Target, the UPF0346 protein TPAS_292 from Carnobacteriaceae (possibly a single domain of it): MRQSFYLFILTYRDPYKKDDKTTFANRVSEDIGFPKQMTDYHELADYLELSGEYTEFMSVFDELFEVYVERNRD

Starting design, a 93-residue minibinder: SLIKELLAVAKKYTALIKTINAILNKVLAIVKAADSEKEKKKLIKKNKKILYPLFDIRRKANQIVMKIAKKIDKLTGGGPGVGKKLLKAAVNN

Modelled complex:
């Protein structure tokens, strides 16, 4: 894929919007330990789940990952 | 109506997701409190039989909610995100 999932998520960052996608993106941008080079769904999901910092965002993550895959298809 | 029935089903799965998230938050609080990465890995292995089935059930429930939201988008003709907004309103009332 040409774009990392991390960079894709950062396009949703916004200090003023309160929707769930923006809130998730802002949280990711603040996470120093986020695996910025990782693009695999299962590896990303494991990081997010096991960190314990994203449990409420896992539905948003699944939604955004579906968009990410579609935009980075072939 | 069909949209009302779809929202009722999606609401039940959303409630299941919320319950699973509450359980996960309690178990993962223990992992987060660990003093080292070695201890975190040990605690994850100890709780794997609880954590991983819950991750799986929640992911499947979320896939159903996403499918319902997309079906509502098609039925309303309102474009992407309408079903999700309607579900949020139904859940938060």
């Amino acid at each position: 894929m040409r774009q990392s999932f991390y960079l894709f998520i950062l396009t949703y960052r916004d200090p003023y919007k309160k929707d769930d996608k923006t809130t998730f993106a802002n949280r990711v941008s603040e996470d120093i330990g986020f695996p910025k080079q990782m693009t695999d769904y299962h590896e990303l999901a494991d990081y997010l789940e096991l960190s314990g910092e994203y449990t409420e965002f896992m539905s948003v993550f699944d939604e955004l990952f579906e968009v990410y895959v579609e935009r980075n298809r072939d | 109506s069909l949209i009302k029935e779809l929202l009722a089903v999606a609401k039940k799965y959303t409630a299941l997701i919320k319950t699973i998230n509450a359980i996960l938050n309690k178990v993962l609080a223990i992992v987060k409190a660990a003093d080292s990465e070695k201890e975190k890995k040990k605690l994850i292995k100890k709780n794997k039989k609880i954590l991983y089935p819950l991750f799986d059930i929640r992911r499947k429930a979320n896939q159903i909610v996403m499918k319902i939201a997309k079906k509502i988008d098609k039925l309303t003709g309102g474009g992407p995100g309408v079903g999700k907004k309607l579900l949020k309103a139904a859940v938060n009332n």

The site was a largely helical, acidic surface. Binder helix 1 lay against target Gly52, Glu53, Thr55 and Glu56. Helix 2 reached from target Glu49 and Leu50 to Asp62, Glu63 and Glu66, and helix 3 met target Asp20 and Glu63. All structures and binding effects were computed rather than measured.

The first step combined I17L in helix 1 with K84M in helix 3. Binder Ile17 had grazed target Ser59, while Lys84 had formed salt bridges with target Asp20 and Glu63. Predicted binding by the variant trailed that of the starting design, which was retained. Leu17 remained peripheral, and Met84 rested against target Glu63 without either salt bridge. Removing a positive charge beside two carboxylates was the likelier cause, although the substitutions were not tested separately.

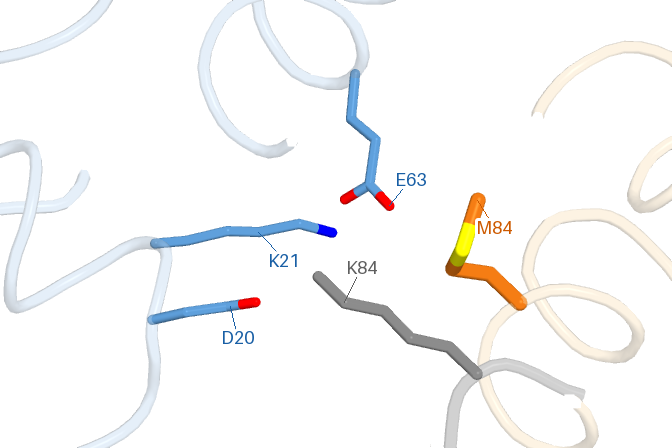
K84M is shown with target Asp20, Lys21 and Glu63, with the old side chain gray, the new one orange and target residues blue. In every panel, a dashed line is a polar contact in that particular model; some don't hold up in repeat predictions, and the text doesn't count them.

Next, M66R replaced a helix 2 methionine that had packed against target Asp62, Glu63 and Glu66. The substitution left the binder's modelled hold looser and was dropped. Arg66 formed a salt bridge with target Glu66, but binder Asn62 lost its hydrogen bonds to target Ser59 and Asp62. The new charge pair may not have repaid that disturbance one helical turn away.

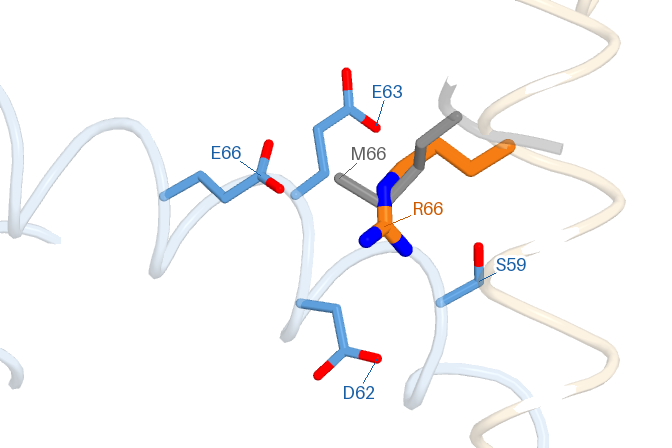
M66R is shown with target Ser59, Asp62, Glu63 and Glu66.

L28F altered a helix 1 leucine that had rested on target Gly52. Predicted affinity went up, and this variant became the best design so far. Phe28 reached target Leu50 as well as Gly52, although binder Asn25 lost contact with target Thr55. The larger ring probably buried more of the leucine, a nonpolar foothold on a charged surface.

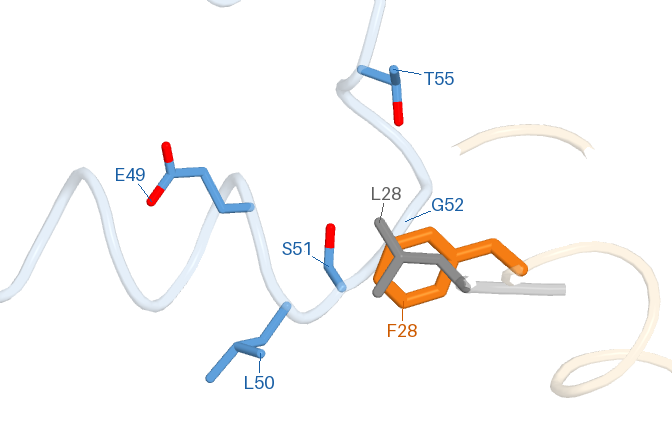
L28F is shown with target Glu49, Leu50, Ser51, Gly52 and Thr55.

Y52F and R59T were then made together in helix 2. Binder Tyr52 had touched target Leu50, while Arg59 had hydrogen-bonded to and packed against target Tyr41 and paired with Glu49. The variant was predicted to be strongly affinity-lowering and was discarded. It could not be placed reliably on the target, so its contacts were unknown. Threonine lacks the reach and charge of arginine, but loss of the tyrosine hydroxyl could also have contributed.

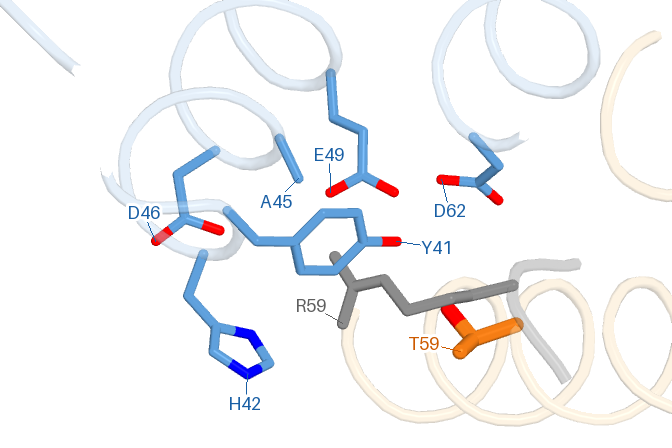
R59T, laid onto the earlier design's pose, is shown with target Tyr41, His42, Ala45, Asp46, Glu49 and Asp62.

The following step paired R59W with M66R. Binder Arg59 had engaged target Tyr41 and Glu49, and Met66 had lain against target Asp62, Glu63 and Glu66. Computed binding surpassed that of the best design so far, and both substitutions were carried forward. Trp59 packed against target Tyr41, Asp62 and Glu66 and hydrogen-bonded to the Asp62 backbone, while Arg66 paired with target Glu66. The binder also shifted, with helix 1 leaving target Thr55 and Glu56 and engaging Glu49 and Leu50 more fully. Because M66R alone had been unfavorable in the starting design, the broad indole ring plausibly drove the gain, but R59W was never tested by itself.

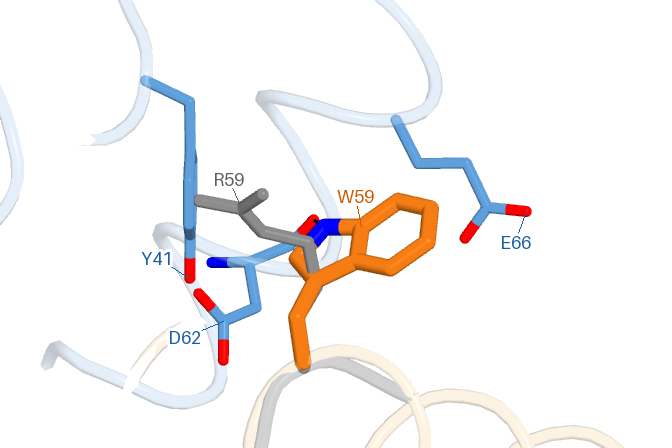
R59W is shown with target Tyr41, Asp62 and Glu66, with the old binder laid onto the new pose.

N25F changed a helix 1 asparagine that had no persistent target contact in the new pose. It left the predicted hold about as it was and was not adopted. Phe25 likewise found no steady partner, suggesting that added nonpolar surface offered little where the target was out of reach.

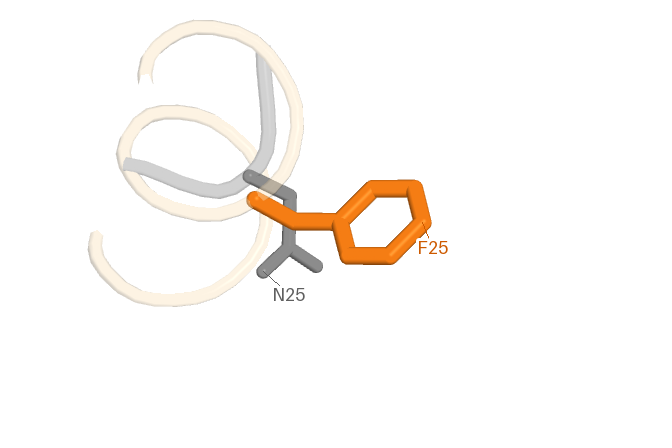
N25F is shown with no target residue near enough to be drawn.

K32Y, further along helix 1, replaced a lysine that had leaned on target Leu50. Computed affinity went down, so the lysine stayed. Tyr32 touched the same leucine, and the contacts did not explain the loss. A positive charge may have been useful near this acidic surface even without a salt bridge.

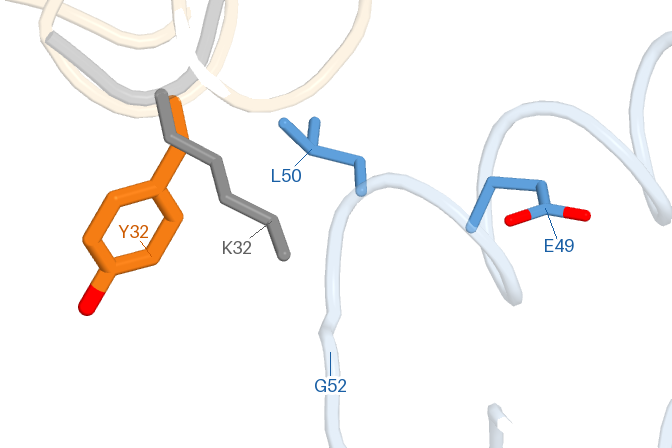
K32Y is shown with target Glu49, Leu50 and Gly52.

F28L restored the original residue where binder Phe28 now covered target Glu49 and Leu50. The variant was predicted to be affinity-lowering and was set aside. Leu28 kept both partners, while binder Lys40 lost contact with target Leu50 and other contacts formed. Phenylalanine had thus outperformed leucine in both poses, probably because its ring covered the patch more fully.

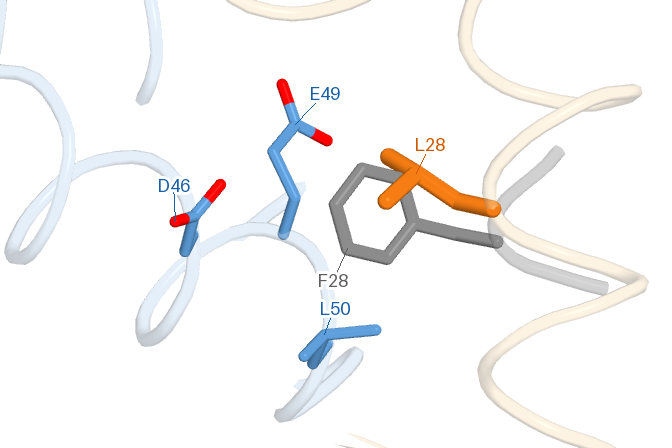
F28L is shown with target Asp46, Glu49 and Leu50.

Y52R replaced the helix 2 tyrosine, which since the shift had packed against target His42 and Asp46 and hydrogen-bonded to the latter. Predicted binding fell far behind that of the best design so far, and Tyr52 was retained. Arg52 still touched target His42 and formed a salt bridge with Asp46, so the contacts gave no clear explanation. A rigid aromatic ring may have fitted against the histidine better than a flexible chain that is costly to desolvate.

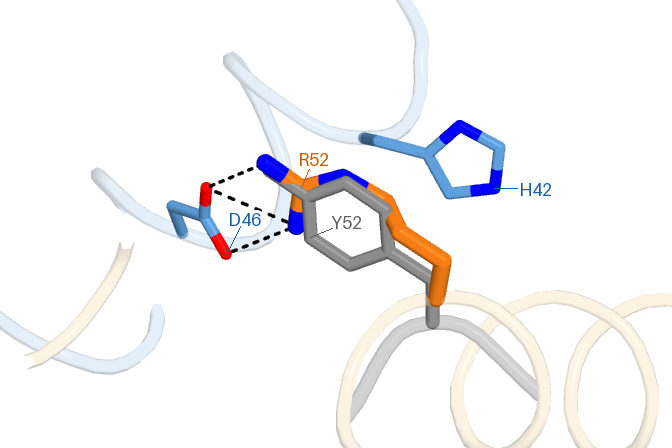
Y52R is shown with target His42 and Asp46.

R66V exchanged the binder arginine that had packed against target Glu63 and paired with Glu66. The modelled hold was left essentially unchanged, and Arg66 stayed. Val66 kept the contact with target Glu63 and lost the salt bridge, while binder Arg58 gained one with target Asp62. Either the original charge pair contributed little or the rearrangement compensated for it.

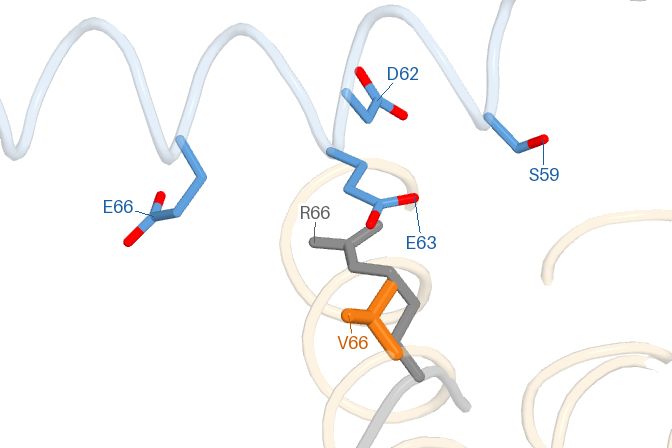
R66V is shown with target Ser59, Asp62, Glu63 and Glu66.

F55T altered a helix 2 phenylalanine whose ring had lain against target His42, Ala45, Asp46 and Glu49, and whose backbone had hydrogen-bonded to target Tyr41. Predicted affinity dropped sharply, and the substitution was rejected. Thr55 only brushed target Tyr41 and His42. The short, branched side chain apparently left a central part of the interface unfilled.

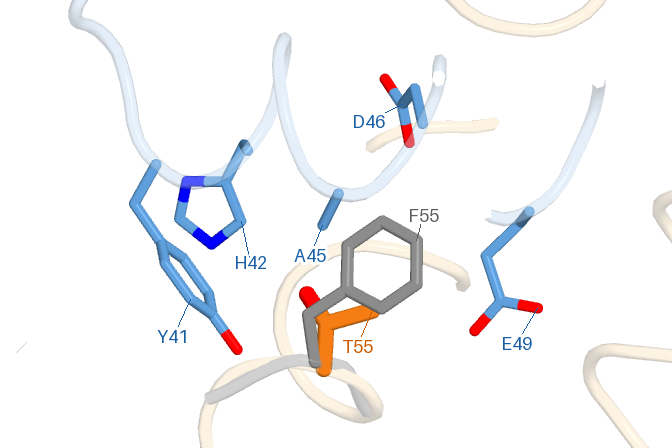
F55T is shown with target Tyr41, His42, Ala45, Asp46 and Glu49.

Q63R replaced a helix 2 glutamine that had touched and hydrogen-bonded to target Glu66. The variant was computed to be strongly affinity-lowering and was not kept. Arg63 made no lasting target contact, and the binder moved, with helix 1 returning toward target Thr55 and losing contacts at Glu49 and Leu50. Despite its complementary charge, the longer side chain seemed unable to reproduce the glutamine's geometry.

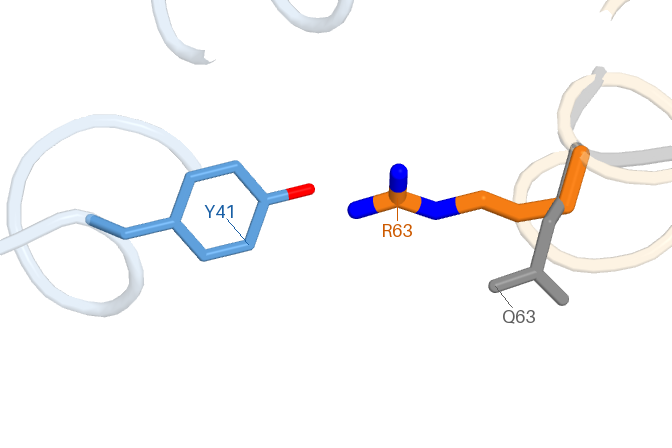
Q63R is shown with target Tyr41, with the old binder laid onto the new pose.

Another step combined I44Y and Q63Y in helix 2. Binder Ile44 had rested on target Asp46, and Gln63 had hydrogen-bonded to target Glu66. Predicted binding trailed that of the best design so far by a wide margin, and neither substitution was kept. Tyr44 gained a hydrogen bond to target Asp46, whereas Tyr63 touched target Glu66 without one. Loss of the glutamine's bond would fit the Q63R result, but added bulk at binder position 44 could not be excluded as a cause.

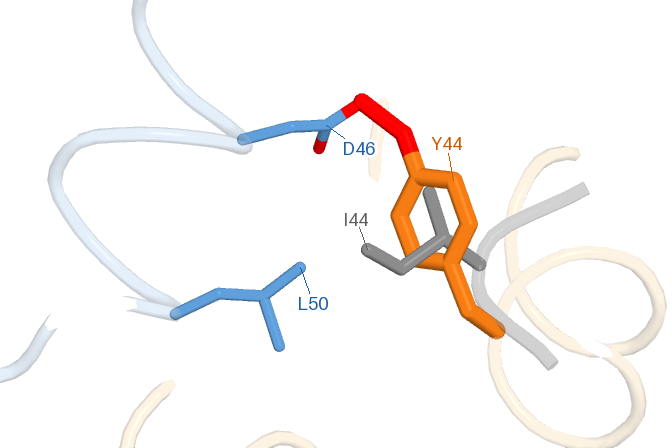
I44Y is shown with target Asp46 and Leu50.

F28G changed the binder phenylalanine that lay over target Glu49 and Leu50. It left the computed hold far looser, and Phe28 remained. Gly28 scarcely reached target Leu50, and binder Lys32 and Lys40 lost their contacts with that residue. The loss of packing, perhaps compounded by glycine's tendency to destabilize helices, was the likely reason.

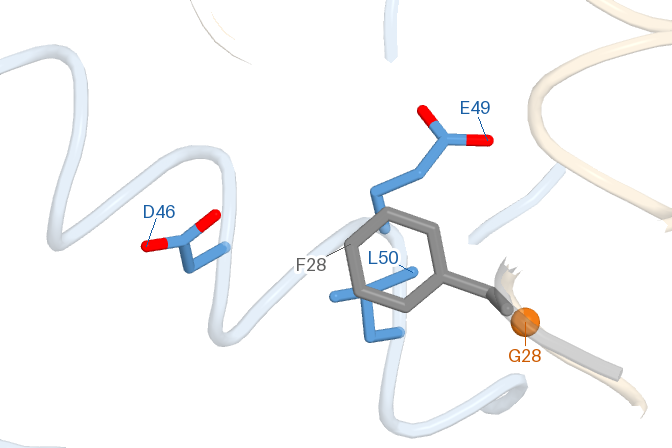
F28G is shown with target Asp46, Glu49 and Leu50.

F55R replaced the binder ring that had contacted target His42, Ala45, Asp46 and Glu49. Predicted affinity rose, and the variant became the best design so far. Arg55 packed against target Tyr41, His42 and Ala45, hydrogen-bonded to His42, and formed salt bridges with Asp46 and Glu49. Binder Tyr52 gave up its contacts with target Asp46. Unlike threonine, arginine was apparently long enough to fill the space, and unlike phenylalanine it could also satisfy the bordering carboxylates.

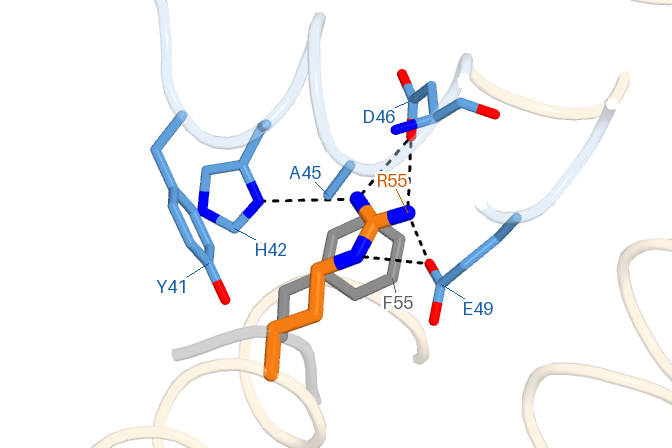
F55R is shown with target Tyr41, His42, Ala45, Asp46 and Glu49.

F28N was made in this background, where binder Phe28 had spanned target Asp46, Glu49 and Leu50. The variant was predicted to be strongly affinity-lowering and was discarded. Asn28 hydrogen-bonded to target Glu49 and still touched Leu50, but binder Leu24 lost its contact with target Glu49. In keeping with the leucine and glycine results, a small polar group seemed a poor replacement for a broad nonpolar face.

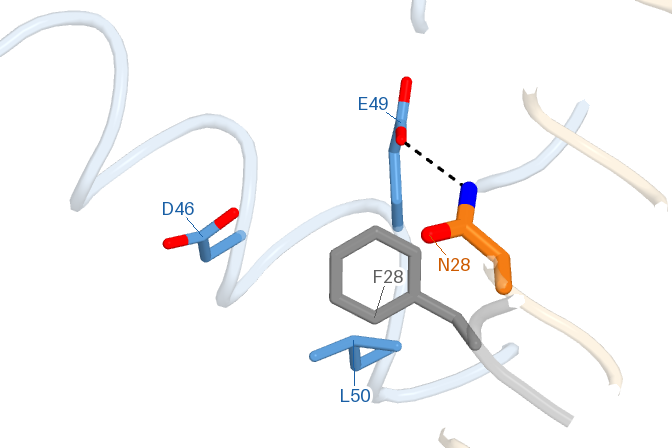
F28N is shown with target Asp46, Glu49 and Leu50.

The best design overall carried L28F, F55R, R59W and M66R. Its interface was modelled with confidence, and it was predicted to bind far better than the starting design.

Final design: SLIKELLAVAKKYTALIKTINAILNKVFAIVKAADSEKEKKKLIKKNKKILYPLRDIRWKANQIVRKIAKKIDKLTGGGPGVGKKLLKAAVNN

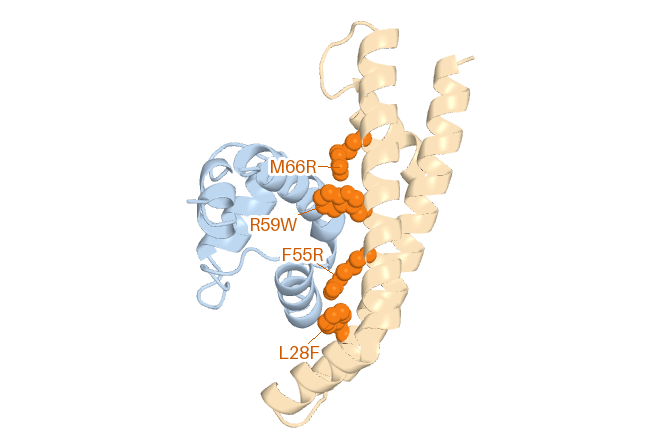
The final complex is shown with the target pale blue, the binder pale orange and the side chains that differ from the start as orange spheres.

Taken together, the predictions favored large side chains at three binder positions. Position 28 did best with phenylalanine over target Leu50 and its acidic neighbors. Position 55 did best with arginine, which combined packing near target His42 with salt bridges to Asp46 and Glu49. Position 59 held a tryptophan against target Tyr41, Asp62, Phe65 and Glu66, although its benefit was seen only alongside M66R. Around these, the predictions favored keeping binder Tyr52 against target His42, Gln63 bonded to target Glu66, and Lys32 beside target Leu50. Binder Asn62, bonded to target Ser59 and Asp62, and Lys84, paired with target Asp20, had only indirect support, while position 66 accepted valine about as well as arginine.

The predictions disfavored small residues at binder positions 28 and 55, and gave no reward for an aromatic ring at position 25, away from the target. They also argued against adding arginine merely because the target was acidic, since it was strongly unfavorable at binder positions 52 and 63. Positive charge appeared most useful where the side chain could both preserve the packing and reach the target's carboxylates.